Fitting a nanobody to ferrous iron transport protein A

The site on ferrous iron transport protein A, from the Bacteroidota/Chlorobiota group, posed a mixed chemical problem. Nonpolar side chains on its strands lay among basic residues, with acidic residues toward the end of the chain. A binder had to cover greasy surface without stripping water from charges it could not pair.

The target sequence was: MPLHRTKKGQRIRIHSMPHGPLRAQFIRMGISEGDSATCFERLPGGTVVLQKNRQQIAIGRSLANEILIVIVDESKD

The starting nanobody, of 115 residues, was: QVQLQESGGGLVQPGGSLRLSCAASGSVSSIEQMGWYRQPPGKQREWVATITRYGTTVYADSVKGRFAISRDNAKNTVYLQMNDLKPEDTAVYYCNAILRRSISWGQGTQVTVSS

A model of the two together, with the target as the first chain:
Amino acid sequence: MPLHRTKKGQRIRIHSMPHGPLRAQFIRMGISEGDSATCFERLPGGTVVLQKNRQQIAIGRSLANEILIVIVDESKD
Amino acid sequence: QVQLQESGGGLVQPGGSLRLSCAASGSVSSIEQMGWYRQPPGKQREWVATITRYGTTVYADSVKGRFAISRDNAKNTVYLQMNDLKPEDTAVYYCNAILRRSISWGQGTQVTVSS
Repeated sequence: MPLHRTKKGQRIRIHSMPHGPLRAQFIRMGISEGDSATCFERLPGGTVVLQKNRQQIAIGRSLANEILIVIVDESKD
Repeated sequence: QVQLQESGGGLVQPGGSLRLSCAASGSVSSIEQMGWYRQPPGKQREWVATITRYGTTVYADSVKGRFAISRDNAKNTVYLQMNDLKPEDTAVYYCNAILRRSISWGQGTQVTVSS
């Protein structure tokens, strides 16, 4: 599902990112495919704030709509 | 790896209902998440609904309250119950399965809502 559709409190894993300049921008922000994070907040206008370890990362709506994520349930199997 | 087979598409009048099915085969234990996407005529593919391996469901705002995603683990099949269908729901509907490092897609099934 798109990252832009995540909700506050959801724990997610980054599955796929767009190719090209947007991908390089995400990597510079410290976001890589396979990374886990929590949706810390959704701001007006569609910005998603991710909590990754000690870092909060703000991702605008257009960028967040191009990132594919998986909702991670932390239940142990 | 994982093969997906959609079924249940068709022609329906506004206000009608359809149930789509997506049967998974192959390495089904590797599936982390399944979902439905749709591609309206002349538009980009858009996300519709998601179900996790633990049964958590999430919906696009445009379909919330009208569509329901569910799973039958015994049959490795995910369903999309579509109620109160509208002309704007007309699209090719695709099932997907998210694996750790890949995405599997079905071939698509046409849904047409027209009077």

All structures and outcomes here were predicted by computer, and none was tested by experiment. Residues are numbered sequentially along each chain rather than by an antibody scheme. Every edit was made in the binder, and each variant was compared with the best design so far, called the reference.

At the start, in the binder's first variable loop, CDR1, Glu32 formed a salt bridge with target Arg13, and Gln33 hydrogen-bonded to the target backbone at Ile69 and Ile71. Framework Trp47 lay against target Met1, Pro2 and Arg5. CDR2 met target Met1, Ile71 and Asp73, while CDR3 covered target His15 and Val70.

Changing valine 58 to tyrosine in CDR2 and isoleucine 98 to leucine in CDR3 appeared to improve predicted binding. Valine had touched only target Met1, whereas the longer tyrosine also reached Ile71 and hydrogen-bonded to Gln10. Leucine kept isoleucine's contacts with target His15 and Val70. The tyrosine's reach may have helped, although the edits were not separated. Both entered the reference.

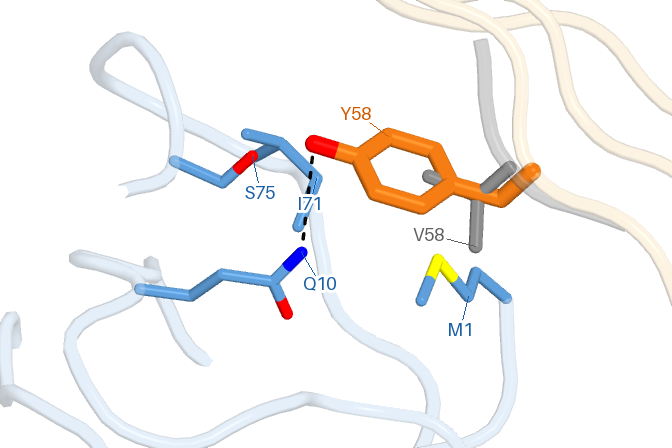
Valine 58 to tyrosine is shown with target Met1, Gln10 and Ile71, the old side chain in gray, the new in orange and target residues in blue. Throughout, dashed lines are the polar contacts of just the one model drawn; a bond that most other predictions lack is treated as absent in the text.

Changing glutamate 32 to serine in CDR1 decreased the predicted affinity. The short, neutral serine rested on target Val70 but gave up the salt bridge to Arg13. Although a like-charge approach between binder Arg100 and that arginine also disappeared, the ion pair was apparently worth more. Glu32 stayed.

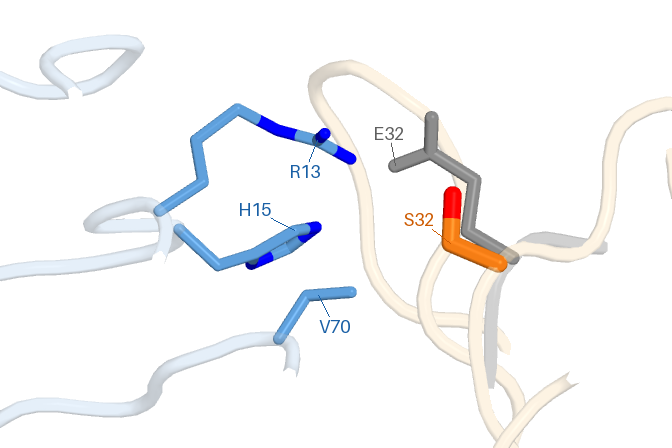
Glutamate 32 to serine is shown with target Arg13, His15 and Val70.

The variant with tyrosine 58 to arginine and leucine 99 to phenylalanine was predicted to bind less strongly than the reference. Arginine preserved the tyrosine's contacts but brought positive charge near target Lys7. In CDR3, Phe99 only grazed target His15, losing leucine's backbone hydrogen bond to it. Either change could have been costly, and neither was kept.

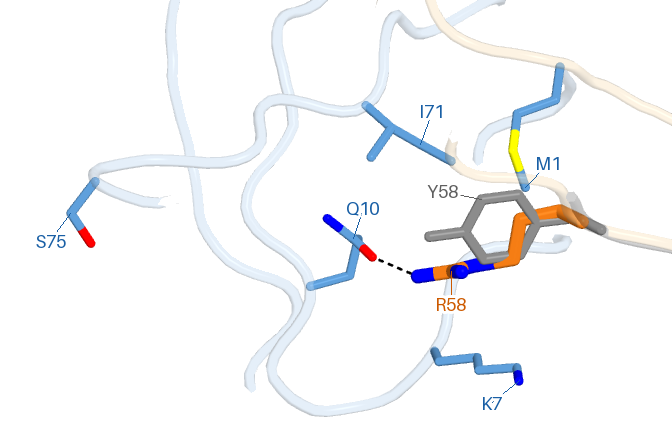
Tyrosine 58 to arginine is shown with target Met1, Lys7, Gln10 and Ile71.

Following tyrosine 58 to asparagine and leucine 98 to alanine, computed affinity fell sharply. The larger residues had covered target Met1, Ile71, His15 and Val70. Shrinking both probably removed too much packing, but the variant could not be placed reliably on the target, so its contacts were unknown.

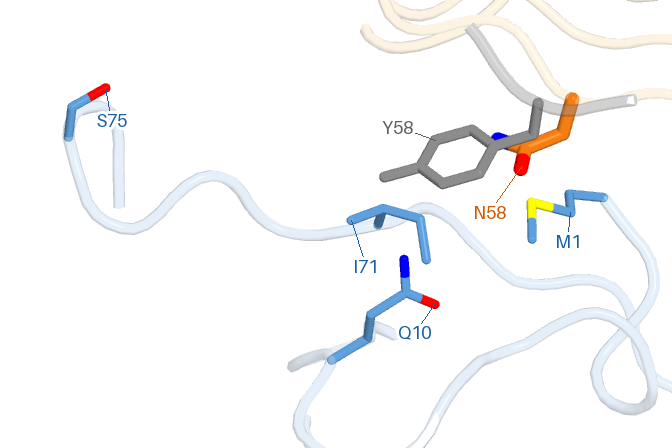
Tyrosine 58 to asparagine is shown with target Met1, Gln10 and Ile71.

Together, threonine 56 to glutamate in CDR2, and serine 102 to glycine and isoleucine 103 to proline in CDR3, favored modelled binding. Threonine had lacked a steady partner, while glutamate formed a salt bridge with target Lys76. Glycine lost serine's backbone hydrogen bond to target His15, and packing at position 103 moved from that histidine to target Leu68. Unedited residues responded too: binder Arg53 paired with target Asp77, though it also neared Arg13, and binder Tyr54 hydrogen-bonded to the backbone of target Asp73. No single edit could be credited, and all three entered the reference.

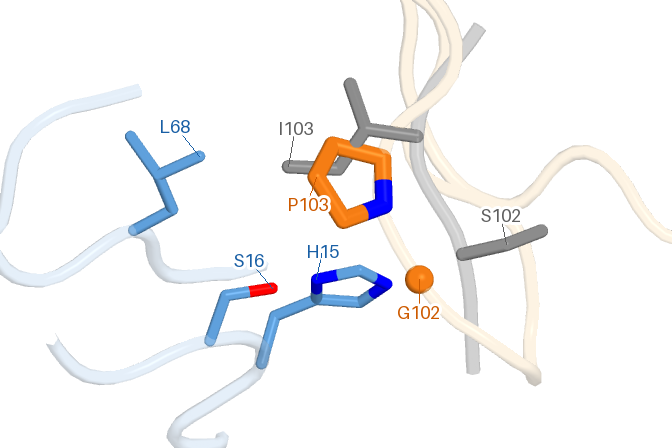
Isoleucine 103 to proline and serine 102 to glycine are shown with target His15, Ser16 and Leu68.

With arginine 53 to lysine in CDR2, predicted affinity was neither clearly gained nor lost. Lysine kept the salt bridge to target Asp77 and avoided the close approach to Arg13, suggesting that either positive side chain could serve. The reference retained arginine.

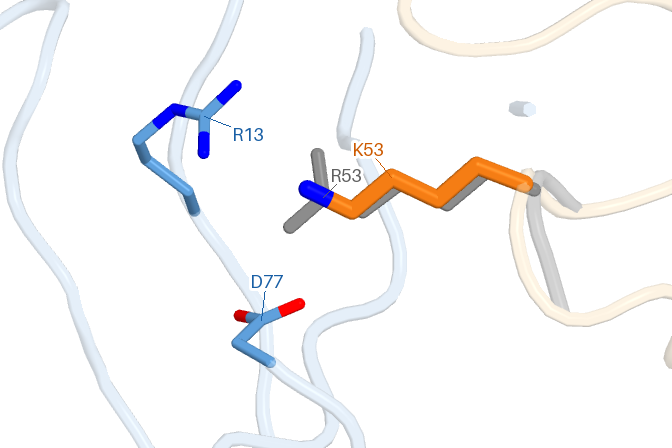
Arginine 53 to lysine is shown with target Arg13 and Asp77.

Changing tyrosine 54 to histidine and tyrosine 58 to lysine appeared to impair predicted binding severely. Binder Tyr54 had lain against target Val72, Asp73, Lys76 and Asp77, hydrogen-bonding to both aspartate residues; histidine retained only Lys76. Lys58 merely brushed target Gln10 and Ile71, and binder Glu56 lost its salt bridge. Much of CDR2's hold seemed to have loosened, and both tyrosines stayed.

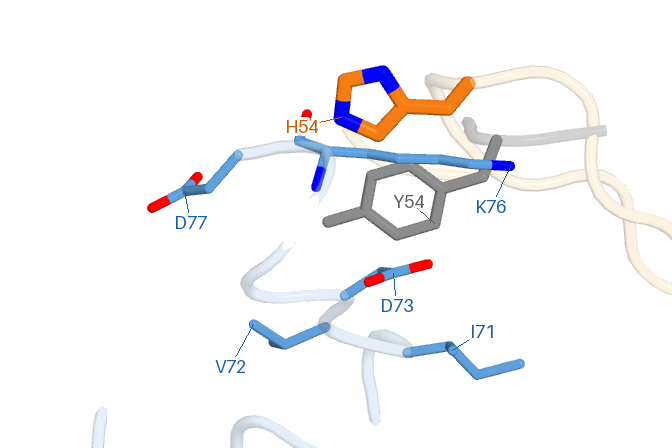
Tyrosine 54 to histidine is shown with target Val72, Asp73, Lys76 and Asp77.

Reverting leucine 98 to isoleucine greatly decreased the computed affinity. Both isomers touched target His15 and Val70, but only leucine reached Leu68. Leucine branches one carbon farther from the backbone, so shape, rather than greasiness alone, probably mattered in this reference.

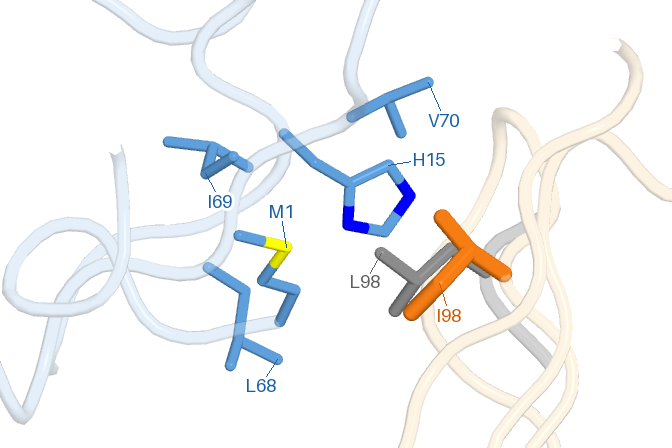
Leucine 98 to isoleucine is shown with target His15, Leu68 and Val70.

The variant with glutamate 32 to phenylalanine and glycine 102 to alanine was expected to bind less strongly than the reference. Like serine before it, phenylalanine traded the salt bridge with target Arg13 for contact with Val70, while Ala102 remained peripheral. Binder Asp61 gained a salt bridge to target Arg5, but binder Arg53 lost its own. The result again suggested a need for charge at position 32, without isolating it.

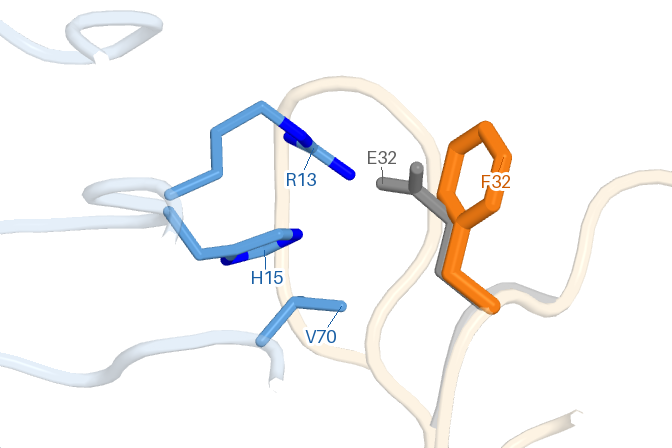
Glutamate 32 to phenylalanine is shown with target Arg13, His15 and Val70.

Following glycine 102 to glutamine, predicted affinity was roughly maintained. Glycine had skimmed target His15 and Ser16, and glutamine skimmed only His15. This edge position apparently had room for a larger side chain but little use for it, and glycine stayed.

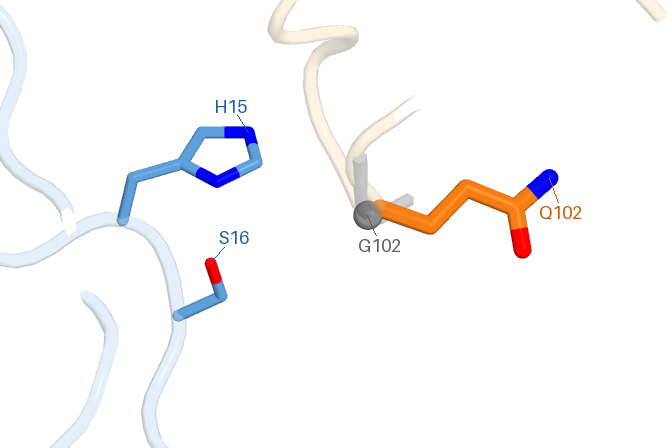
Glycine 102 to glutamine is shown with target His15 and Ser16.

Changing tyrosine 54 to arginine strongly disfavored modelled binding. Arginine made a salt bridge with target Asp73 and a hydrogen bond to Ser75, but abandoned Val72 and Asp77 and sat near the positive Lys76. Binder Arg53 and Glu56 both lost their salt bridges. One new ion pair seemingly could not replace the network around the ring.

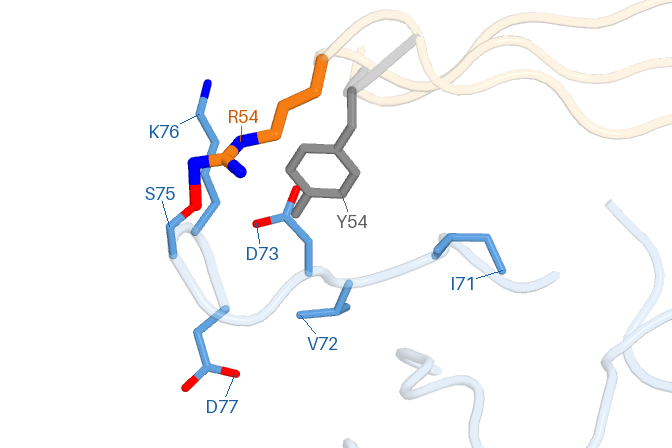
Tyrosine 54 to arginine is shown with target Asp73, Ser75, Lys76 and Asp77.

As a result of threonine 52 to serine, tyrosine 54 to arginine and tyrosine 58 to aspartate, much predicted affinity was lost. Serine, lacking threonine's methyl group, let go of target Ile71. Binder Arg54 and Asp58 paired with target Asp73 and Lys7, respectively, but most of the tyrosines' packing vanished, as did the salt bridges from binder Arg53 and Glu56. Matching charges again appeared insufficient.

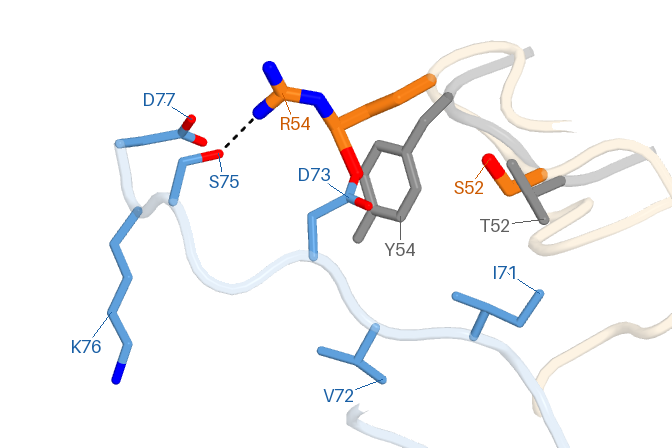
Tyrosine 54 to arginine and threonine 52 to serine are shown with target Ile71, Asp73, Lys76 and Asp77.

Changing tyrosine 54 to asparagine and proline 103 to tyrosine appeared to impair computed binding greatly. Asparagine offered only a hydrogen bond to target Asp73 in place of the ring's broad contact, and Tyr103 left target Leu68, scarcely reaching Ser16. Binder Gly102 gained a backbone hydrogen bond to target His15, but binder Arg53 lost its salt bridge. Lost packing in either loop could have contributed.

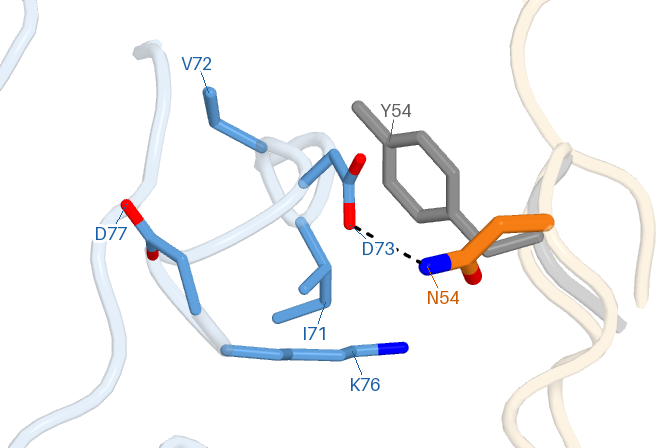
Tyrosine 54 to asparagine is shown with target Val72, Asp73, Lys76 and Asp77.

Introducing tyrosine 54 to glycine and leucine 98 to methionine decreased predicted affinity steeply. Methionine preserved leucine's contacts with target His15, Leu68 and Val70. Glycine, with no side chain, hardly met target Asp73, and the salt bridges from binder Arg53 and Glu56 disappeared. The contacts pointed toward the missing ring, although methionine was never tested alone.

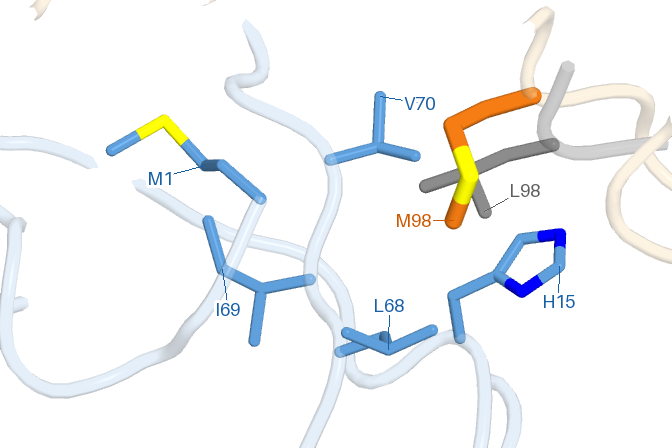
Leucine 98 to methionine is shown with target His15, Leu68 and Val70.

The variant with glutamate 32 to tryptophan, threonine 50 to tryptophan and leucine 98 to methionine was predicted to bind far less strongly than the reference. It removed the acidic partner of target Arg13 and added bulk where CDR2's small Thr50 had met target Met1. Crowding was plausible, but no trustworthy arrangement of the complex emerged to show it.

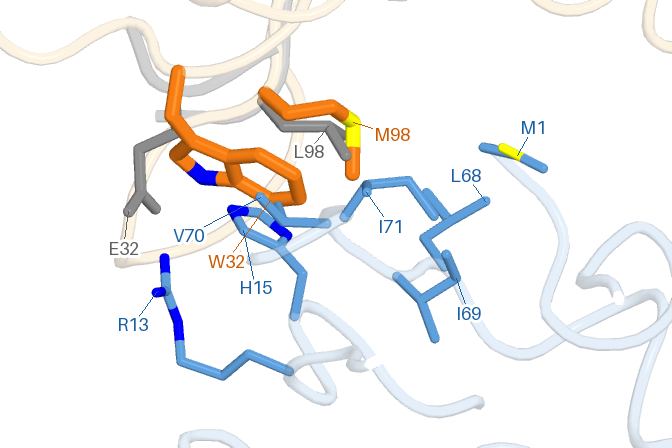
Glutamate 32 to tryptophan and leucine 98 to methionine are overlaid on the earlier design's pose, with target Arg13, His15, Leu68 and Val70.

Following leucine 99 to alanine, computed affinity increased. Both residues hydrogen-bonded to target His15 through the backbone, which needs no large side chain, and binder Pro103 now settled against target Ser16. Trimming the leucine may have let CDR3 sit more comfortably, though the contacts explained little. Ala99 entered the reference.

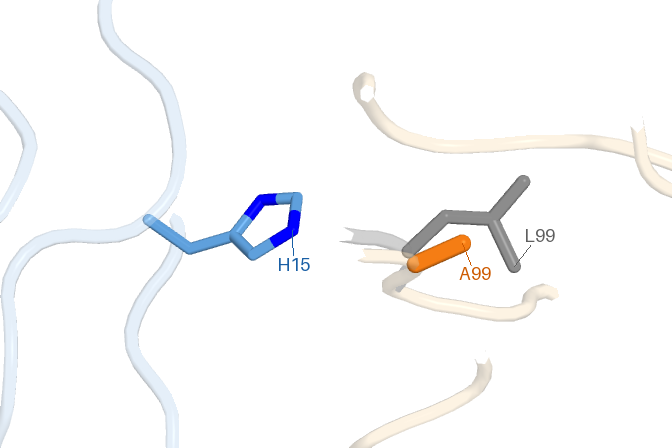
Leucine 99 to alanine is shown with target His15.

Within CDR2, threonine 52 to aspartate, arginine 53 to glycine and tyrosine 54 to serine strongly disfavored predicted binding. Aspartate lost most of the contact with target Ile71, glycine could not pair with target Asp77, and serine only grazed target Asp73. The loop had apparently surrendered packing and charge pairing together, and the reference stood.

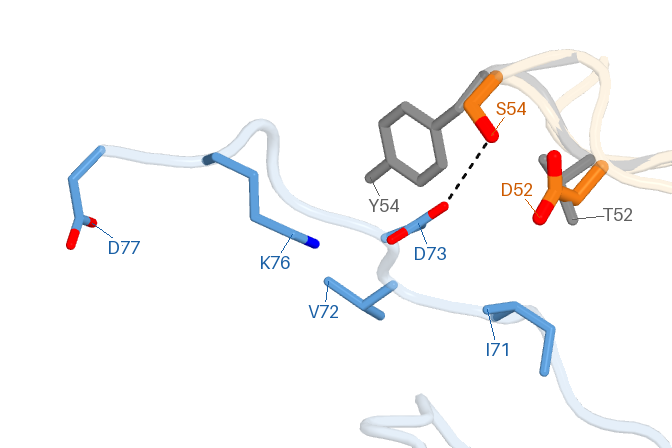
Tyrosine 54 to serine and threonine 52 to aspartate are shown with target Ile71, Asp73 and Asp77.

As a result of tyrosine 54 to arginine, now in the reference carrying Ala99, much modelled affinity was again lost. Arginine lay against target Asp73 alone, without the tyrosine's hydrogen bonds, and binder Arg53 parted from target Asp77. The repeat strengthened the inference that the ring supported its neighbor's pairing.

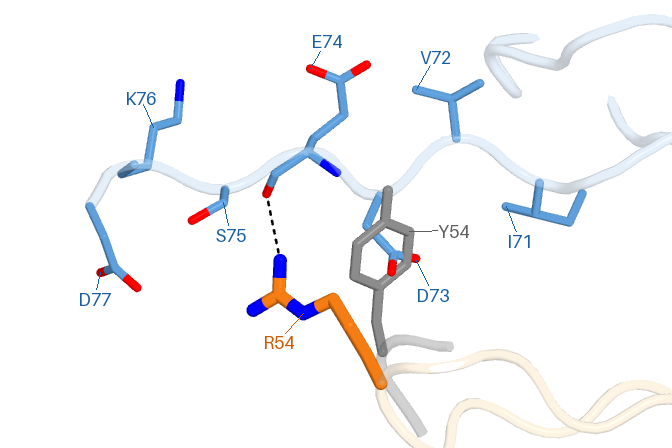
Tyrosine 54 to arginine is shown with target Val72, Asp73, Lys76 and Asp77.

The best design overall carried Glu56, Tyr58, Leu98, Ala99, Gly102 and Pro103. It was predicted to bind far better than the start, with a confidently modelled interface.

Its sequence was: QVQLQESGGGLVQPGGSLRLSCAASGSVSSIEQMGWYRQPPGKQREWVATITRYGETYYADSVKGRFAISRDNAKNTVYLQMNDLKPEDTAVYYCNALARRGPSWGQGTQVTVSS

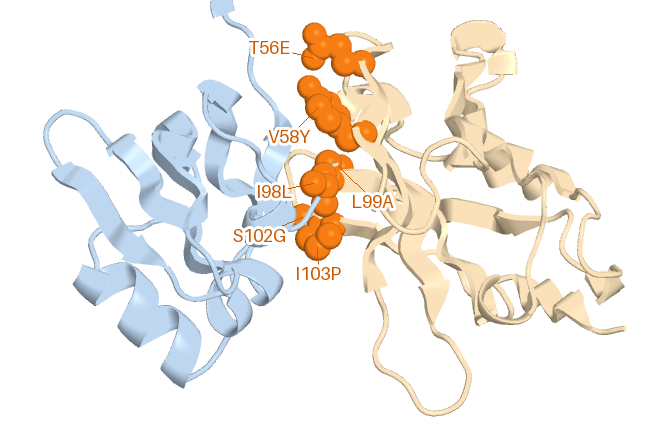
The whole final complex is shown with the target pale blue, the binder pale orange and side chains that differ from the start as orange spheres.

The predictions favored a binder with tyrosine at 54 to span target Val72, Asp73, Lys76 and Asp77, leucine at 98 to fit target His15, Leu68 and Val70, and glutamate at 32 to pair with target Arg13. Single edits supported each of these. With less direct evidence, they favored a positive residue at 53 for target Asp77, glutamate at 56 for target Lys76, and tyrosine at 58 over target Met1. Alanine was preferred to leucine at 99, while 102 accepted glycine or glutamine. Binder Gln33, Trp47, Thr50 and Thr52 kept their starting contacts in the best design. The predictions argued against neutralizing position 32, returning to isoleucine at 98, and exchanging the CDR2 tyrosines for small or charged residues, even when a new salt bridge came with the exchange.